Scientist: What is the target, and where does the binder sit?

Colleague: It is an acyl-CoA thioesterase from Paenibacillus. The binder, a nanobody, is modelled against a helical stretch near the C-terminus and the neighboring strands and loop. Every structure and change in binding here is computed rather than measured.

Scientist: The target sequence is: MMSESNEKVQLPAKPSKDSRTLMTQLIFPLDTNHHDTMFGGKLMEYMDKVAAISAMRHARMRVVTASTDSLDFLAPIHVGEVIEVEAFVTWTRRSSMEIYVSVNSENLYTGSRKTTVTAFFTFVALDENGKPAEISKVFPESELERQLHASAPARHELRKARKSDRTSKA

The starting nanobody, numbered sequentially rather than by an antibody scheme, is: QLQLVESGGGLVQAGGSLRLSCTASGSADDMGWFRQGPGKEREFVAVIFRNGGSTYYVDSVKGRFTISRDNAKNTLYLQMNSLKSEDTAVYYCAAESYAGGYRFYWGKGTRVTVSS

A model of the two together, with the target as the first chain:
Amino acid sequence: MMSESNEKVQLPAKPSKDSRTLMTQLIFPLDTNHHDTMFGGKLMEYMDKVAAISAMRHARMRVVTASTDSLDFLAPIHVGEVIEVEAFVTWTRRSSMEIYVSVNSENLYTGSRKTTVTAFFTFVALDENGKPAEISKVFPESELERQLHASAPARHELRKARKSDRTSKA
Amino acid sequence: QLQLVESGGGLVQAGGSLRLSCTASGSADDMGWFRQGPGKEREFVAVIFRNGGSTYYVDSVKGRFTISRDNAKNTLYLQMNSLKSEDTAVYYCAAESYAGGYRFYWGKGTRVTVSS
């Protein structure tokens, strides 16, 4: 339960690895189009689920998706391949979390692996009344975590600019 | 790895103009300018998006600064008009790239000094 007046004392920082979440999924024909490549919407569903779990592991409270950055698919994913979806919290504001999500595909017969997509998700933590709630800060440990954490304030500004651009031009 | 090199900074009188350039060693997705004034944190200035080439500016520079890019030359520009003393800062080129996994790149910066 949140304290009335001294939020900083009660929320120690947590490492990114505490939120790290990994899902492995075999790709079946039902996940693919008539060319045996995976539907982008299905992939997005997996990414959103893994990101949500990662956000909840950090916050230990209810979360909602606030935004997803545009995705570039680097390579198609075929029937019979395995995807590994990994997510972890890279940076936090008072109540929001940036989640880095990466998807790698693997050919199970050859062991060949490729990165197929990376993306950032933003989640907001909610208290029992549905209001944004303060969460722990995150700190990086690995080299990748440090790079993503350090660039996150700039990325946040670009994300805000993208949102404003869409609303002003729509 | 993408390299970003800024140029065009210098000393200019208030009301004057400068044009900054940033040459990238390869293609990038979204590109932008940030700046850091004396004793201040780095702040966002402007971005030009890869999709559609649309632009967005921080309020303090709207109408005075124009961001543009030449993708054939991998070069980003910032035309700064009606400069004010508050615009004094080191200006940094920034770029995102999703090729081969996400990376965010900074240039080394170019100094702009606006004198009264």

The first candidate is Tyr102Trp. The binder's Tyr102 rests against target Phe120, Leu148 and Arg155, hydrogen-bonding to Arg155 and, through backbone, to Thr118. Would this be expected to raise or lower binding relative to the baseline, our best design so far?

Colleague: Lower it sharply, most likely. No reliable bound arrangement emerges, perhaps because the larger indole cannot fit where the phenol does.

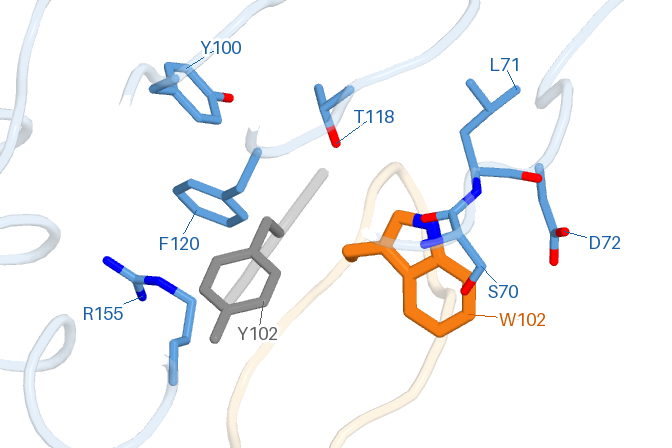
Tyr102Trp, with the old side chain gray, the new one orange and target residues, including Thr118, Phe120 and Arg155, blue. In every panel, a dashed line is a polar contact in that particular model; the description keeps to bonds found in a majority of the models.

Scientist: The binder's Asp30 forms a salt bridge with target Arg162. Does Asp30Glu hurt predicted binding?

Colleague: Yes, predicted binding suffers badly. Glu30 holds no lasting contact, although binder Tyr98 picks up target Leu71. The charge is unchanged, so the extra methylene probably misplaces the carboxylate.

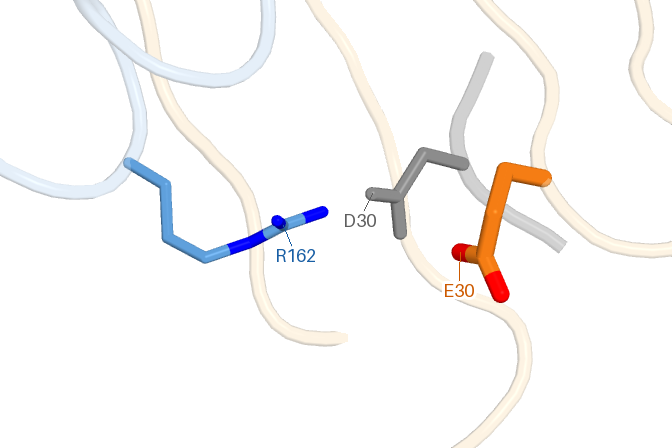
Asp30Glu, shown with target Arg162.

Scientist: The binder's Tyr98 only grazes target Asp69, Leu74, Thr118 and Phe120. Is Tyr98Phe expected to enhance or reduce affinity?

Colleague: It is expected to reduce it greatly. Phe98 merely brushes the target's Asp69 to Asp72 stretch and Arg162. The hydroxyl seems to matter, though such faint contacts don't explain why.

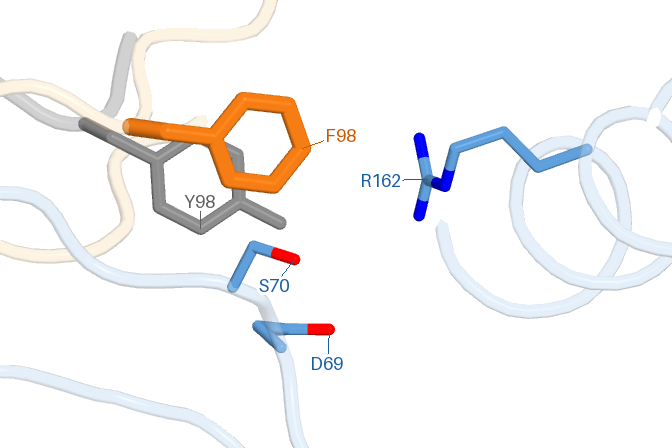
Tyr98Phe, with the old binder laid onto the new pose, near target Asp69, Ser70 and Arg162.

Scientist: The binder's Asp29 lies near another negative charge, target Asp72. Would you estimate that Asp29Tyr improves, impairs or maintains binding?

Colleague: It likely impairs it severely. Tyr29 leans on Asp72 and hydrogen-bonds to it, which looks preferable to charge repulsion, so the contacts don't account for the loss.

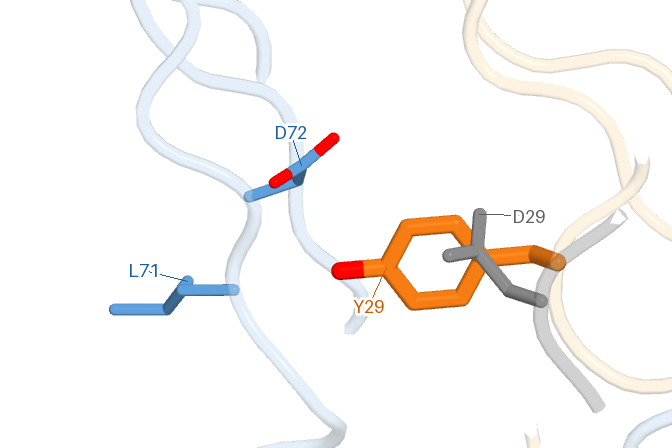
Asp29Tyr, shown with target Leu71 and Asp72.

Scientist: The binder's Phe49 lies against target Ala161, Arg162 and Asp165. Is Phe49Ile predicted to raise or lower binding?

Colleague: Lower it a great deal, most likely. Ile49 only skims Arg162. A side chain that branches close to the backbone may be a poor substitute for a flat ring here.

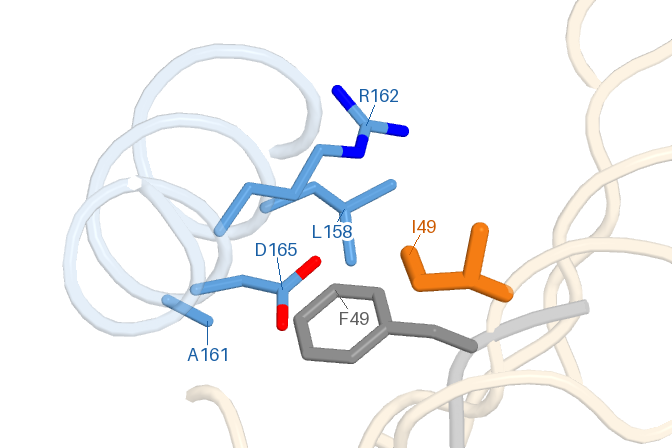
Phe49Ile, shown with target Leu158, Ala161, Arg162 and Asp165.

Scientist: The binder's Ser54 hydrogen-bonds to target Asp165. Does Ser54Leu hurt?

Colleague: Yes, it is predicted to hurt binding considerably, and the nanobody can no longer be placed with confidence. Leucine has no hydroxyl and would presumably put nonpolar bulk beside a carboxylate.

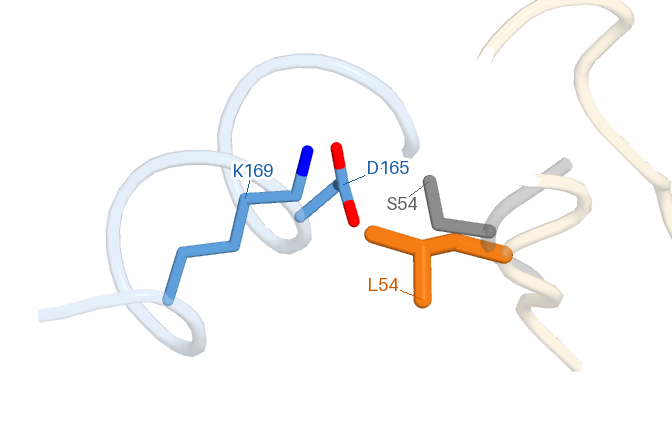
Ser54Leu, shown with target Asp165 and Lys169.

Scientist: The binder's Phe104 covers Ser151 and Ala154 on the target's helical stretch. Is Phe104His predicted to enhance or reduce affinity?

Colleague: A large reduction is expected, with no dependable model of the complex. Histidine may be too polar to cover these small residues favorably.

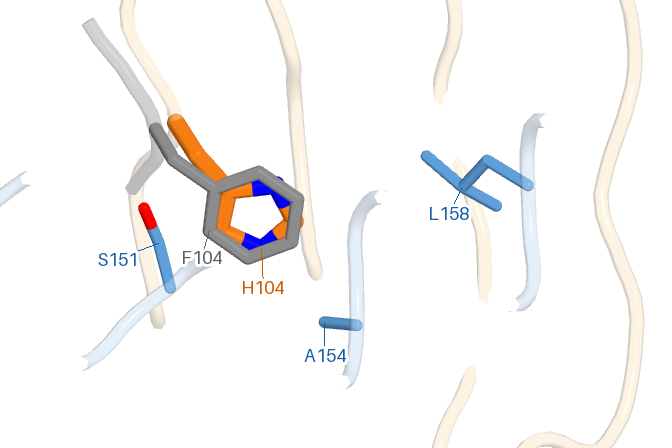
Phe104His, laid onto the earlier design's pose, with target Ser151, Ala154 and Leu158.

Scientist: Phe49His replaces the binder ring that meets target Ala161, Arg162 and Asp165. Does it improve, impair or maintain modelled binding?

Colleague: It likely improves it, and this candidate becomes the baseline. His49 has no persistent contact itself, but binder Phe44 moves from target Glu157 to Ala161, and binder Tyr56 from Ser164 to Arg162. Binder Arg50 gains target Asp72, while binder Glu96 leaves Leu158. The smaller ring may let its neighbors settle better.

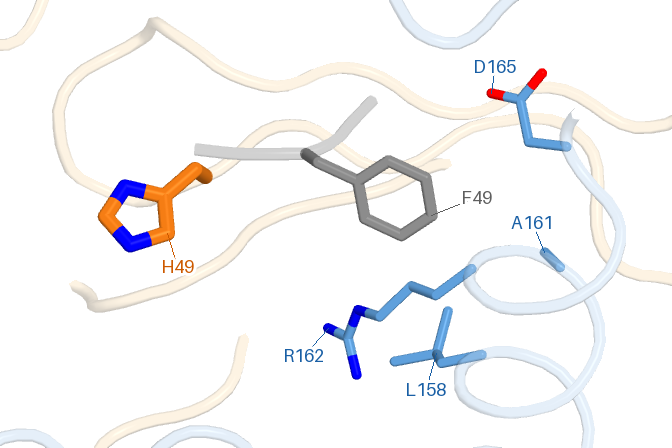
Phe49His, shown with target Leu158, Ala161, Arg162 and Asp165.

Scientist: In this baseline, binder Tyr56 rests on target Arg162 and Asp165. Would Tyr56Arg be expected to raise or lower binding?

Colleague: Most likely lower it steeply, leaving the binding mode uncertain. Arginine could in principle pair with Asp165, but losing the ring and adding positive charge near target Lys160 and Arg162 may outweigh that.

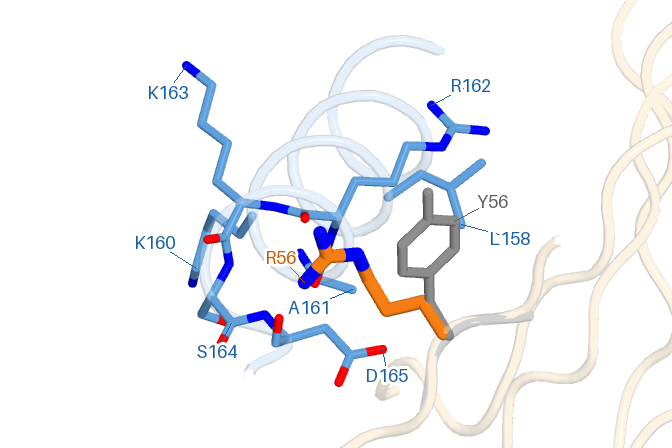
Tyr56Arg, laid onto the earlier design's pose, with target Lys160, Arg162 and Asp165.

Scientist: The binder's Tyr102 still contacts target Phe120 and Leu148 and hydrogen-bonds to Arg155. Does Tyr102Gly hurt?

Colleague: Yes, computed binding is far weaker, and no convincing complex forms. Glycine removes the whole side chain, probably leaving a gap and loosening the binder's loop.

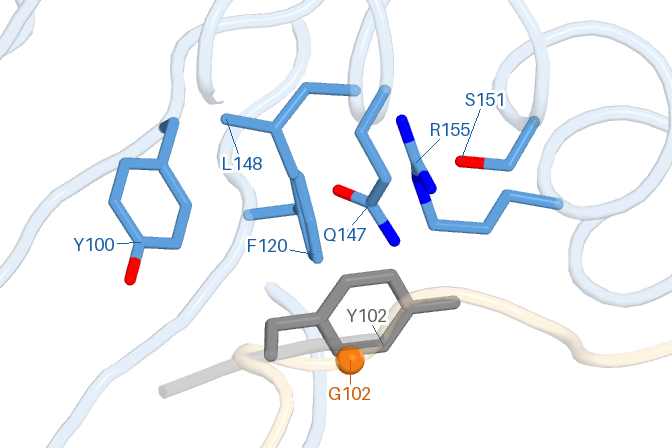
Tyr102Gly, laid onto the earlier design's pose, with target Phe120, Leu148 and Arg155.

Scientist: Is Phe104Thr, at the binder position over target Ser151 and Ala154, expected to enhance or reduce affinity?

Colleague: It is expected to reduce it strongly. The nanobody finds no well-defined placement. Threonine is short and partly polar, so it probably supplies too little hydrophobic surface.

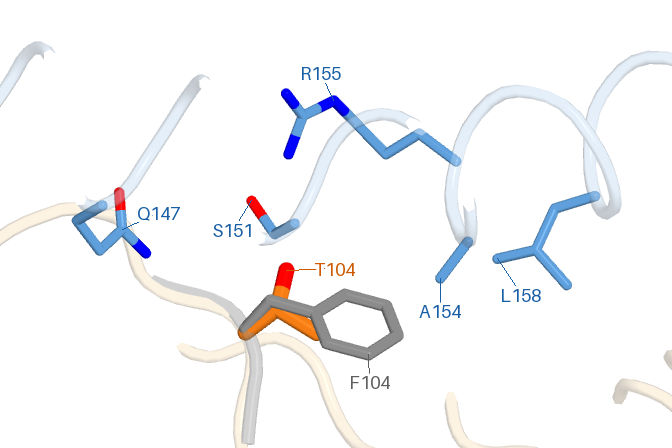
Phe104Thr, laid onto the earlier design's pose, with target Ser151, Ala154 and Arg155.

Scientist: With His49 present, binder Tyr98 sits against target Thr118. What is your estimate for Tyr98Phe in this setting?

Colleague: It is predicted to impair binding, though less drastically than before. Phe98 keeps the Thr118 contact, which again suggests a role for the hydroxyl that these contacts don't reveal.

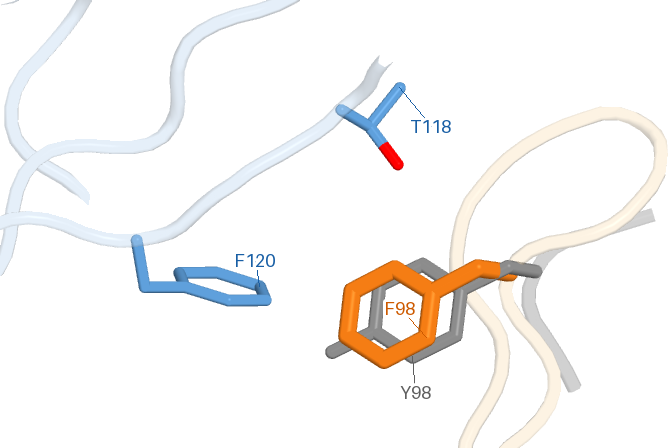
Tyr98Phe, shown with target Thr118 and Phe120.

Scientist: Phe104Leu puts an aliphatic side chain where the binder meets target Ser151 and Ala154. Is that predicted to raise or lower binding?

Colleague: Raise it, most likely, so Leu104 joins His49 in the baseline. Of those two contacts it keeps only Ser151. Binder Val47 gains target Ala161, and binder Ser54 hydrogen-bonds to that residue's backbone. Binder Phe44 trades Leu158 and Ala161 for Glu157, and binder Tyr56 leaves Arg162. Unlike histidine or threonine, leucine is wholly nonpolar, so it may preserve the hydrophobic cover while letting the interface adjust.

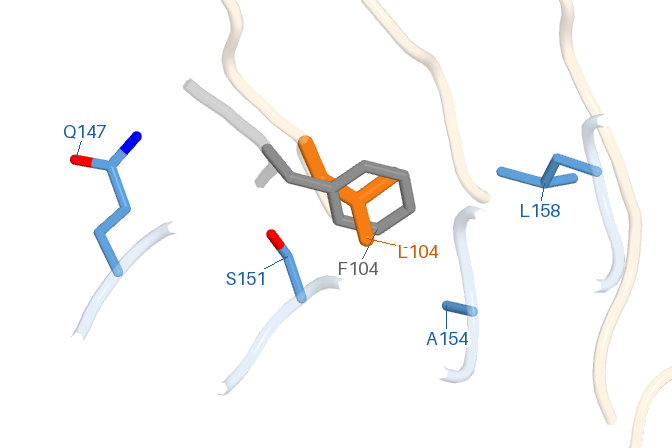
Phe104Leu, shown with target Gln147, Ser151, Ala154 and Leu158.

Scientist: The binder's Arg50 now lies along Asp72 and Phe73 in the target loop, with a salt bridge to Asp72. Does Arg50Lys hurt?

Colleague: No, predicted binding is essentially unchanged, and the baseline keeps arginine. Lys50 retains the salt bridge without the other contacts, suggesting that the charge matters most.

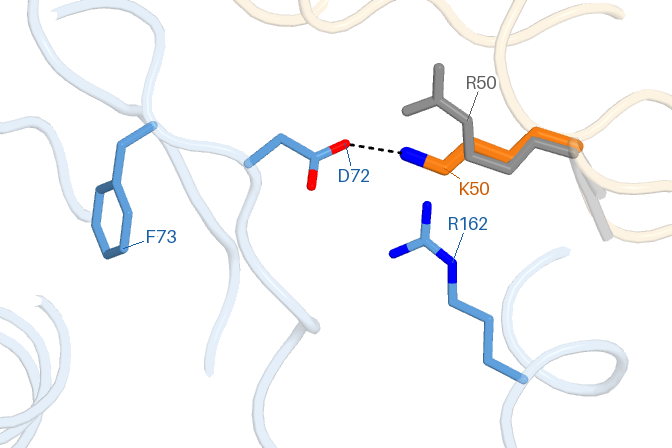
Arg50Lys, shown with target Asp72, Phe73 and Arg162.

Scientist: The binder's His49 now touches target Arg162. Is His49Val predicted to enhance or reduce affinity?

Colleague: It is expected to reduce it markedly. Val49 makes no stable contact, and the nanobody shifts. Binder Glu96 gains a salt bridge to target Arg162, and binder Tyr56 moves from Lys160 to Ala161, but the Arg50 salt bridge and Ser54 hydrogen bond disappear. As with isoleucine, branching near the backbone seems unsuitable.

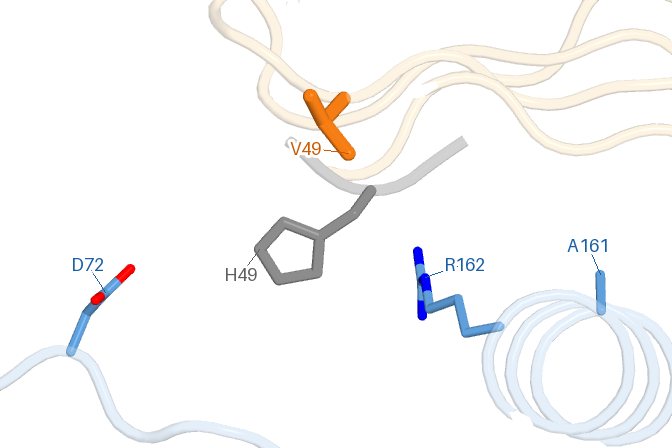
His49Val, shown with target Asp72, Ala161 and Arg162.

Scientist: In the baseline, binder Tyr98 hydrogen-bonds to target Asp69 and leans on Phe120. Does Tyr98Ser improve, impair or maintain computed binding?

Colleague: It likely impairs it heavily. The nanobody repositions, and the backbone of Ser98 hydrogen-bonds to that of target Asp72. Binder Glu96 gains a salt bridge to Arg162, while binder Arg50 loses its own to Asp72. Serine has a hydroxyl, but apparently the ring's reach is needed too.

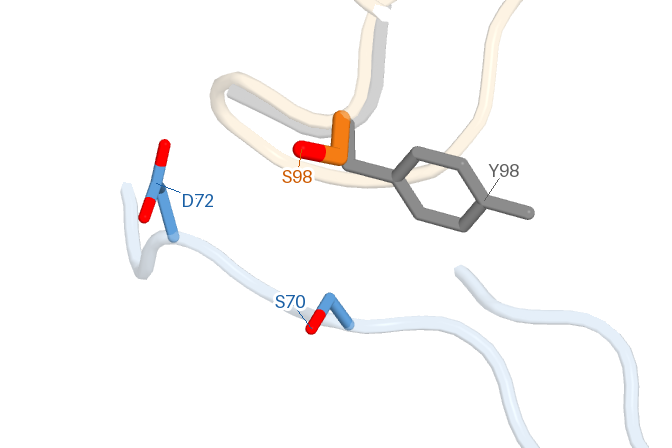
Tyr98Ser, with the old binder laid onto the new pose, near target Ser70 and Asp72.

Scientist: The binder's Tyr102 now nestles against target Phe120 and Arg155, with a backbone hydrogen bond to Gln147. Would Tyr102Ile be expected to raise or lower binding?

Colleague: Lower it substantially, most likely, with no trustworthy bound structure. Hydrophobicity alone seems insufficient to replace tyrosine's flat ring and polar tip.

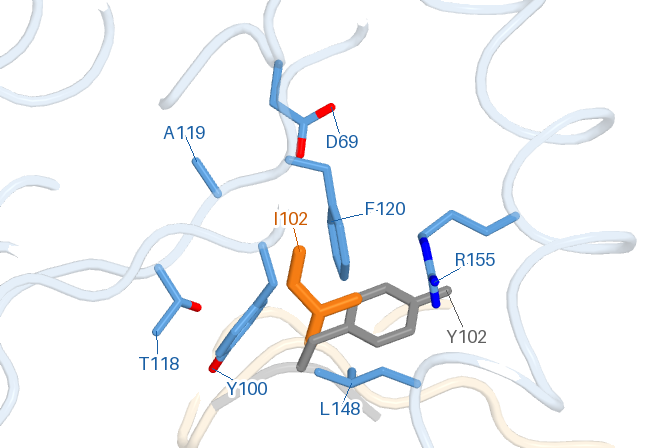
Tyr102Ile, laid onto the earlier design's pose, with target Phe120, Leu148 and Arg155.

Scientist: Which design comes out best overall?

Colleague: The one carrying Phe49His and Phe104Leu, which has a confidently modelled interface and is predicted to bind better than the start. Its sequence is: QLQLVESGGGLVQAGGSLRLSCTASGSADDMGWFRQGPGKEREFVAVIHRNGGSTYYVDSVKGRFTISRDNAKNTLYLQMNSLKSEDTAVYYCAAESYAGGYRLYWGKGTRVTVSS

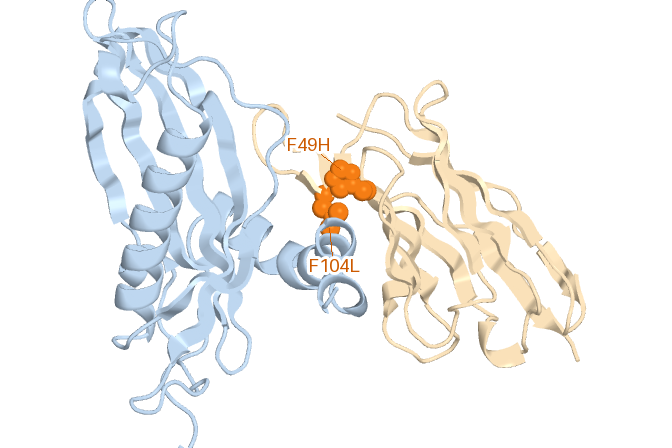
The final complex, with the target pale blue, the binder pale orange and the side chains changed by Phe49His and Phe104Leu as orange spheres.

Scientist: So what does this target want from a binder?

Colleague: The predictions favor hydrophobic cover over the target's Ala154, Leu158 and Ala161, supplied by binder Phe34, Val47 and Trp106, although no substitution tests those three. They favor tyrosines at binder positions 98 and 102 against target Phe120, and keeping Ser54 and Tyr56 along the helix. For salt bridges, they favor aspartate at binder position 30 opposite Arg162, and arginine or lysine at 50 opposite Asp72. Position 49 does best with histidine's compact ring, and 104 with nonpolar leucine.

They disfavor isoleucine or valine at 49, polar side chains at 104, leucine at 54, arginine at 56, glutamate at 30, and every replacement tried at 98 and 102. They also disfavor tyrosine at 29, so an attractive new contact is not enough to expect better binding.